A Nanobody Against a DUF433 Domain-Containing Protein

The target is a DUF433 domain-containing protein from Chloroflexota.

Target sequence: MLKQFKPSDLVVEVVNGEPYKYYPLGEHVVMAPGVCGGRPTFKYTRLEVEIVLVDLKAGYSIDDVIVDFQRSNLTKEAVQEAIDLAQEAFLTSSKSALPAAV

Starting nanobody, numbered sequentially along the chain: EVQLVESGGGLVQAGESLRLSCAASGSLSDFMITGWYRQPPGKQREGVAAINTGDGTGYAESVKGRFAISKANAKNTVYLQMNSLRPEDTAVYYCKVREYLVNYWGQGTQVTVSS

Co-folded model of the target and the binder:
Amino acid sequence: MLKQFKPSDLVVEVVNGEPYKYYPLGEHVVMAPGVCGGRPTFKYTRLEVEIVLVDLKAGYSIDDVIVDFQRSNLTKEAVQEAIDLAQEAFLTSSKSALPAAV
Amino acid sequence: EVQLVESGGGLVQAGESLRLSCAASGSLSDFMITGWYRQPPGKQREGVAAINTGDGTGYAESVKGRFAISKANAKNTVYLQMNSLRPEDTAVYYCKVREYLVNYWGQGTQVTVSS
């Protein structure tokens, strides 16, 4: 199961004189209430992780995705974190799929 | 469904310029990303240039300083100005637009740069 955030996990930063509130999934990926419905985005952007993952699934290279989202300051490290989070979420969820008596 | 038509490709000598155009059937302002990809002979398709709704641009390192992407929203057209062309720029050039999770592709236009 993905981590369930508590209200106390909320981070508040000041960005360009405005509050930026988010729940960190990692260093680069966050869930920010009020940004894209709180869906996972890259920190300080409105770029949803899903958009990048869909491209990678379709066979785009990381370099291609970086070109498309260069103005969002998307980095290879951020893309790799998104991949790692998706892998971790799948592997964690699959552990709970086995019958408890096993 | 979005229709994209590329034009402006052709055969040129190294050092010359070309301008590619891509006409879209929808409004360009509705696409979060509009861009150009290319597929060199025998290689995978690669990203070349992109422009977002706020006119922010991105470029592959191999074309920075030589290529410029722009758009004319009133004409629903995106352009790729390609200067100082090299034989390595030889490829089929594809226009792409992104509407949220969906990418729409043009059919491509051939650019050939002879040495």

All structures and changes in binding described here are computed predictions, unconfirmed by measurement.

The first candidate makes the swap I33->V in the binder's CDR1, where isoleucine rests against target D68 and F69. Computed binding is essentially unchanged. Valine reaches the same two residues with one carbon fewer, and the starting design remains the running best.

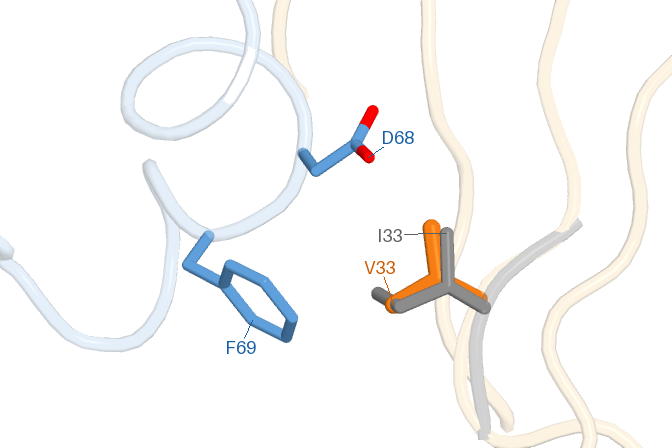
The I33->V swap beside D68 and F69, with the old side chain gray, the new one orange and target residues blue. Each close-up shows one of several predicted models, with close polar atoms joined by dashes; the text follows the consensus of the predictions, so the two can differ.

In CDR3, Y100->F removes the hydroxyl from a tyrosine that hydrogen-bonds to target E48 and lies against E48 and I51. Predicted binding is much weaker, and no reliable complex emerges. This acidic patch probably needs a polar partner, which a bare ring cannot supply.

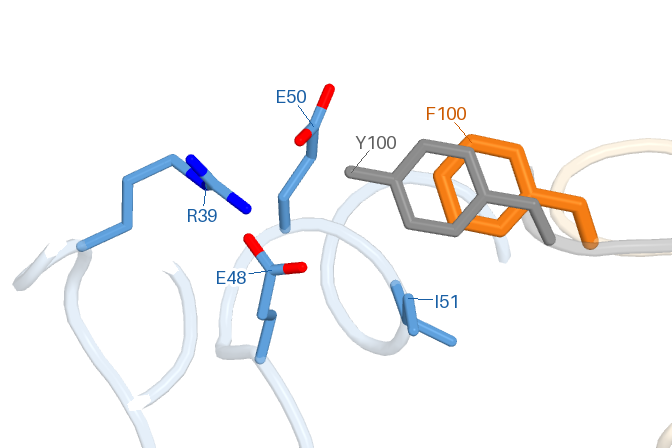
Y100->F with target R39, E48, E50 and I51.

The next candidate pairs F31->Y in CDR1 with G54->D in CDR2, neither original residue having a steady hold on the target. Computed binding goes up, and both swaps enter the running best. The new residues make no steady contact either, although binder M32 now reaches target F69. The effect may be indirect and cannot be assigned to either swap.

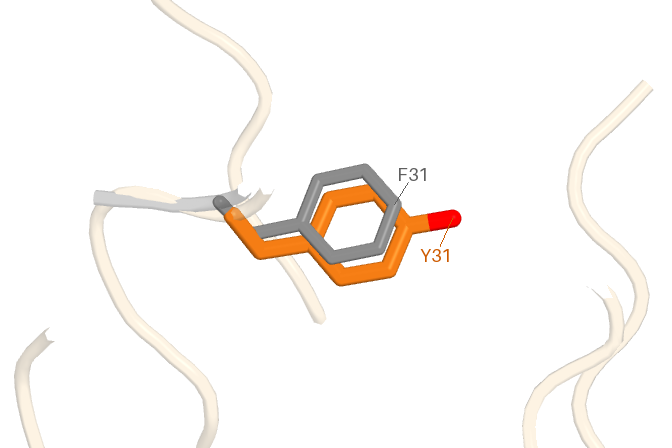
F31->Y, with no target residue near enough to draw.

A50->N enlarges a CDR2 alanine that sits against target D68. This candidate is predicted to bind far worse. Asparagine keeps that contact and adds a hydrogen bond to the backbone of target V67, but the cost of fitting a larger, polar group here may outweigh it.

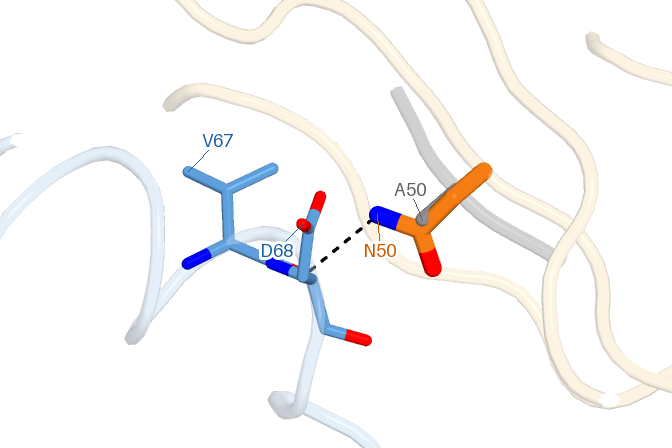
A50->N next to target V67 and D68.

Three swaps then come together: I33->R, G58->S and R98->W. Binder I33 touches target D68 and F69, G58 in CDR2 grazes V67 and Q70, and R98 in CDR3 forms a salt bridge with D55 while leaning on F69. Computed binding falls steeply, leaving no dependable placement. Losing the salt bridge is a plausible cause, though the swaps are not separated here.

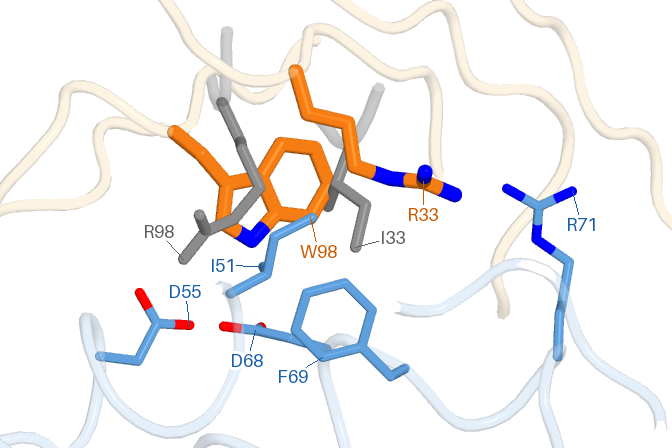
R98->W and I33->R among target I51, D55, D68, F69 and R71.

I33->L changes the branching of the side chain lying against target D68 and F69. Predicted binding is stronger, and leucine joins the running best. Its partners are the same, so the contacts alone do not explain the gain; branching farther from the backbone may fit this surface better.

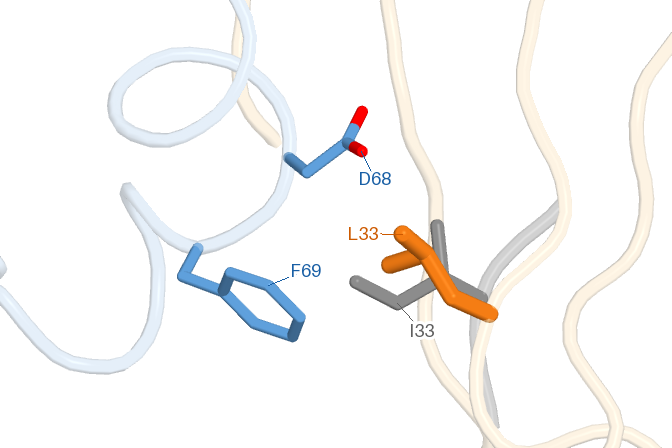
I33->L against target D68 and F69.

G58->H replaces the glycine that brushes target V67 and Q70, while L101->V shortens a CDR3 leucine resting on target E50 and I51. The candidate is predicted to bind much worse, and its position on the target is uncertain. Crowding by histidine or the shorter reach of valine could be responsible.

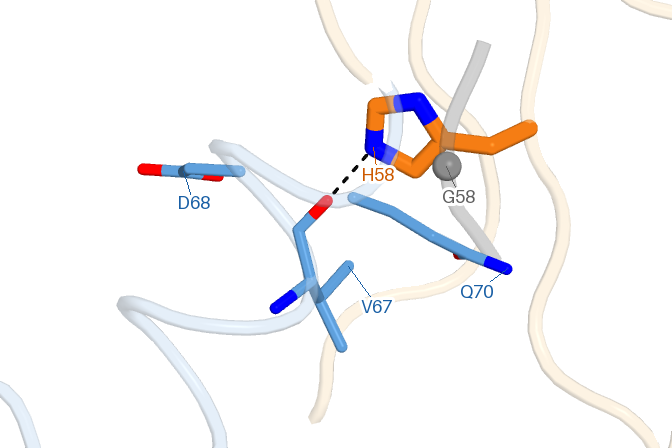
G58->H near target V67, D68 and Q70.

Another candidate combines K96->D, Y100->F and N103->Y, all in CDR3. K96 forms a salt bridge with target D68 and touches Y60, Y100 hydrogen-bonds to E48, and N103 hydrogen-bonds to D55 and Y60. Computed binding drops sharply, with no trustworthy complex. Y100->F is already very costly alone, and an aspartate facing target D68 probably adds repulsion.

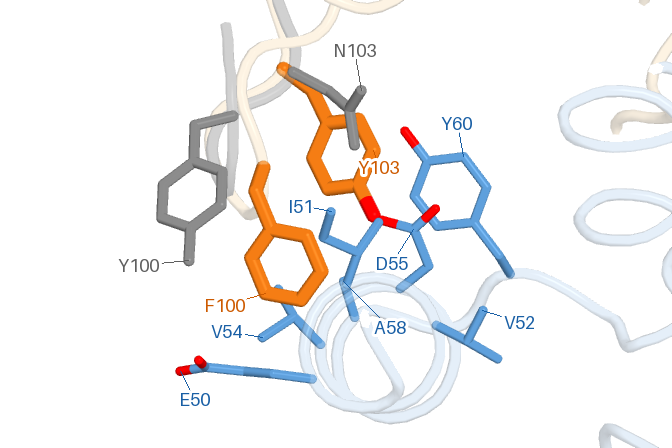
Y100->F and N103->Y laid onto the earlier design's pose, with target E50, I51, V52, V54, D55, A58 and Y60.

Y59->H alters a CDR2 residue whose hydrogen bond to target Q70 involves the backbone, and L101->Y replaces the leucine on target E50 and I51. Predicted binding is far weaker. The backbone bond survives, and tyrosine keeps leucine's contacts while adding a hydrogen bond to E50, but binder N103 loses its bond to target D55. The larger ring may displace CDR3, although histidine could also contribute.

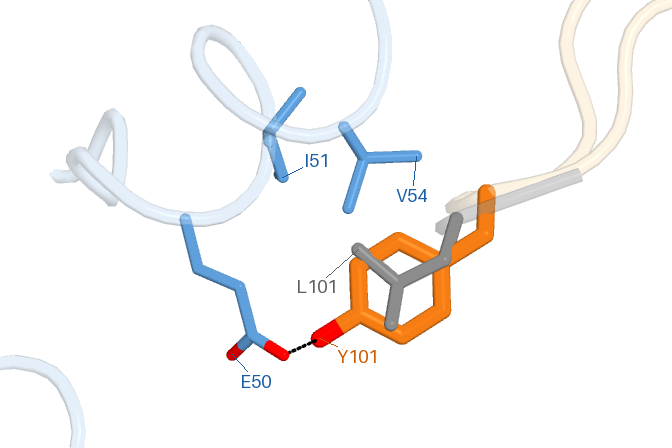
L101->Y with target E50, I51 and V54.

N103->F puts an aromatic ring in place of the amide that hydrogen-bonds to target D55 and Y60. Computed binding goes down. Phenylalanine lies against both residues, and binder L101 gains contact with target V54, but this packing apparently does not repay two lost hydrogen bonds.

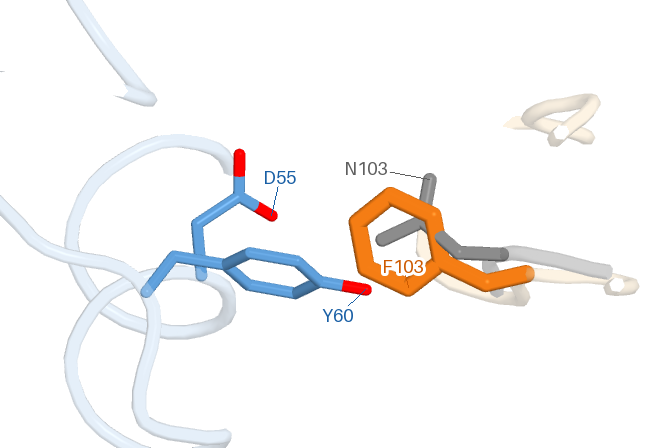
N103->F beside target D55 and Y60.

L101->A trims the leucine covering target E50 and I51 to a methyl side chain. The candidate is predicted to bind far worse. Alanine only skims target V54, and a new hydrogen bond from binder Y100 to target E50 does not compensate. This lone swap suggests that leucine's nonpolar cover of the target helix matters greatly.

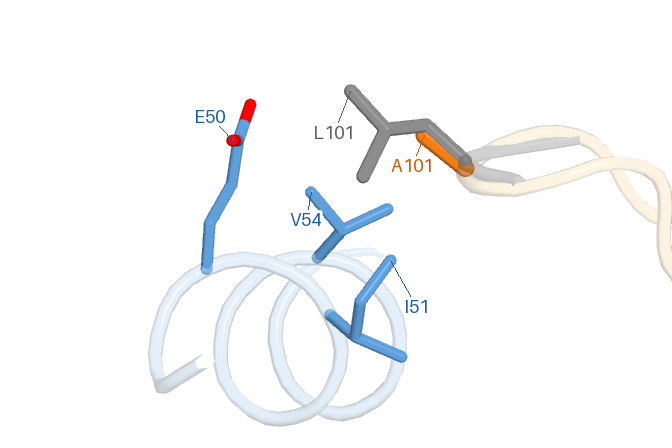
L101->A with target E50, I51 and V54.

L33->N makes the residue on target D68 and F69 polar, while N103->L makes the hydrogen-bond partner of target D55 and Y60 nonpolar. Predicted binding is weaker. N33 bonds to the backbone of D68 but leaves F69, and L103 merely rests on Y60. Binder N52, R98 and L101 gain contacts with target R71, D68 and V54 respectively, yet these seem insufficient to offset the lost packing and hydrogen bonds.

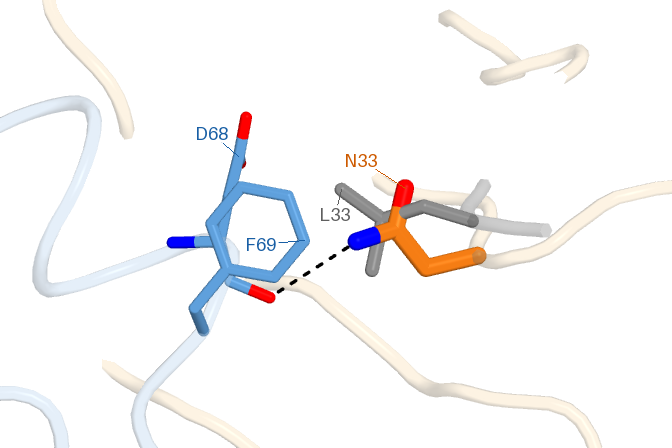
L33->N near target D68 and F69.

On its own, R98->W replaces the arginine that pairs with target D55 and touches F69. Computed binding goes down steeply, and no convincing complex forms. Tryptophan offers ample surface but no charge, so the missing salt bridge, its bulk, or both may be responsible.

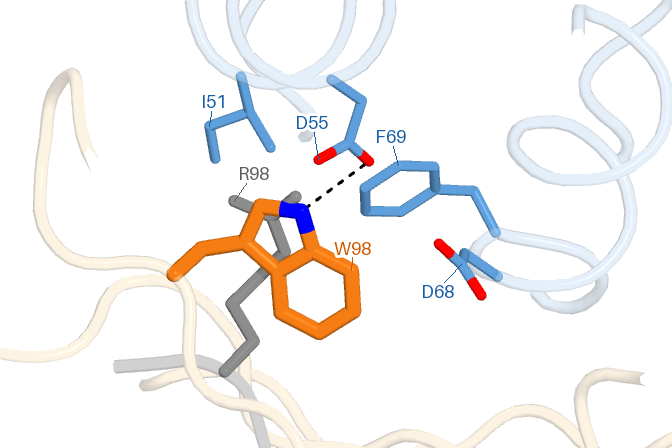
R98->W among target I51, D55, D68 and F69.

The next candidate carries L33->I, N52->D and G58->S. Binder L33 lies on target D68 and F69, N52 in CDR2 just reaches R71, and G58 skims V67 and Q70. It is predicted to bind worse. Isoleucine keeps the same partners, D52 forms a salt bridge with R71, and S58 bonds to the V67 backbone and touches Q70. However, binder M32 loses target F69 and binder A50 loses target D68. That lost packing, along with undoing the favorable leucine, probably outweighs the polar gains.

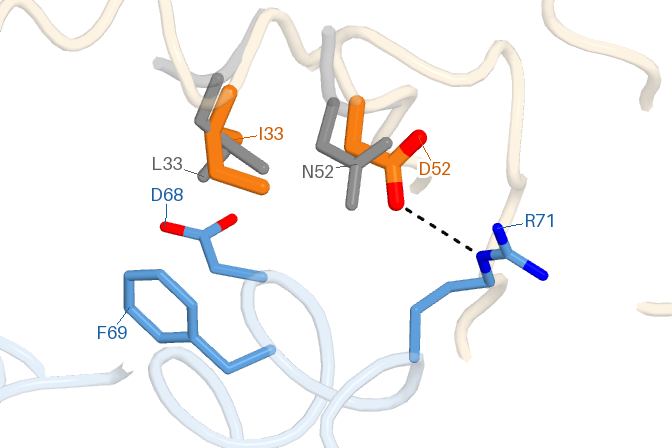
L33->I and N52->D with target D68, F69 and R71.

R98->S substitutes a small, neutral residue for the arginine reaching target D55 and F69. Predicted binding is much weaker, with no reliable placement. Since small and bulky neutral residues both fare badly, a long, positively charged side chain is the likely requirement.

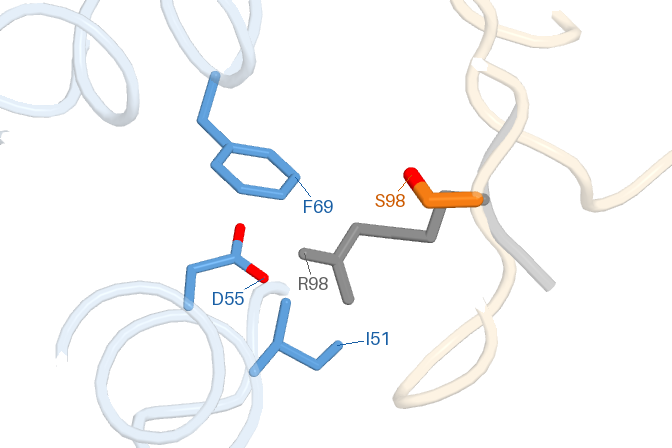
R98->S laid onto the earlier design's pose, with target I51, D55 and F69.

T57->I changes a CDR2 threonine at the fringe of target Q70 and R71, and L101->I reshapes the leucine on target E50 and I51. Computed binding falls a long way, and the complex is poorly defined. Position 101 may need leucine's particular shape, but the swap at 57 could equally be the cause.

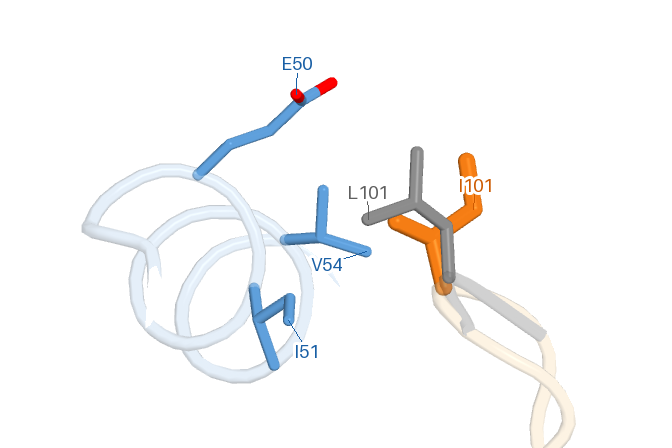
L101->I with target E50, I51 and V54.

T34->A, R98->K and Y100->R make up another candidate. Binder T34 in CDR1 has no steady target contact, R98 engages target D55 and F69, and Y100 hydrogen-bonds to E48 and lies on I51. It is predicted to bind better and becomes the running best. A34 stays out of contact, and K98 preserves both of arginine's interactions. R100 keeps I51 and forms salt bridges with target E48 and E50, despite the like charge of target R39 nearby. Binder N52, L101 and N103 add packing on target R71, V54 and Y60 respectively. The new salt bridges are a likely source of the gain, though no swap is isolated.

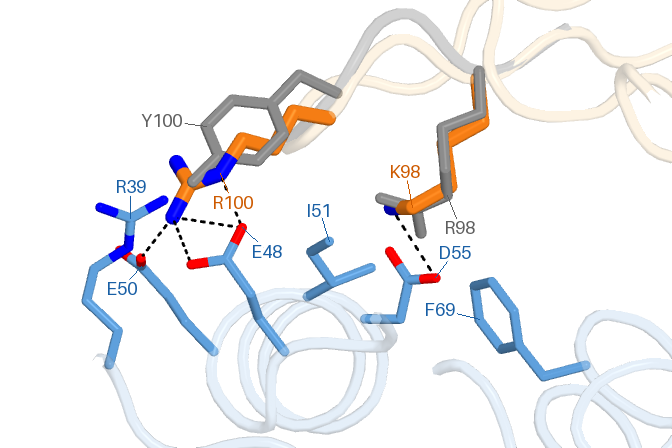
Y100->R and R98->K with target R39, E48, E50, I51, D55 and F69.

This candidate is the best overall and is predicted to bind far better than the start. It carries F31->Y, I33->L, T34->A, G54->D, R98->K and Y100->R, and in its modelled complex binder D54 also forms a salt bridge with target R71.

Final sequence: EVQLVESGGGLVQAGESLRLSCAASGSLSDYMLAGWYRQPPGKQREGVAAINTDDGTGYAESVKGRFAISKANAKNTVYLQMNSLRPEDTAVYYCKVKERLVNYWGQGTQVTVSS

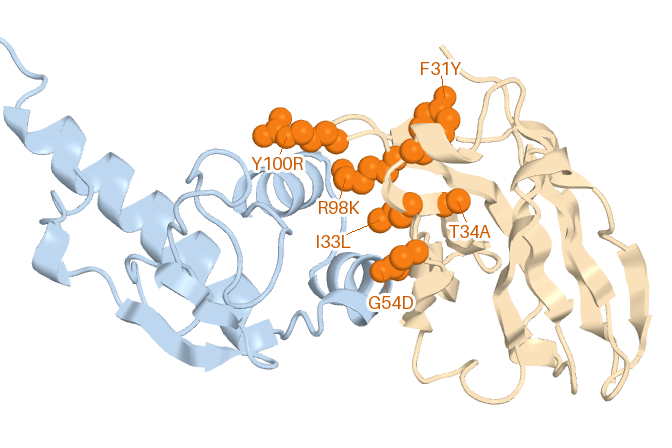
The final complex, with the target pale blue, the binder pale orange and side chains that differ from the start as orange spheres.

Against this largely helical, acidic surface, the predictions favor a positively charged CDR3: lysine at binder position 96 for target D68, lysine or arginine at 98 for D55, and at 100 a group able to bond with E48, with arginine also reaching E50. They favor asparagine at 103 for hydrogen bonds to target D55 and Y60.

Among these polar contacts, the predictions favor well-fitted nonpolar residues: leucine at binder 101 over target E50, I51 and V54, leucine at 33 on D68 and F69, and a small alanine at 50. Binder M32 adds packing on target I51 and F69. Framework Y37, G47 and W105 engage target Y60, D64 and D68, and Y59 bonds to Q70, though none of these is tested alone.

The predictions argue against neutral residues at 98, phenylalanine at 100 or 103, shrinking 101, and adding a hydrogen bond or salt bridge at the expense of existing packing.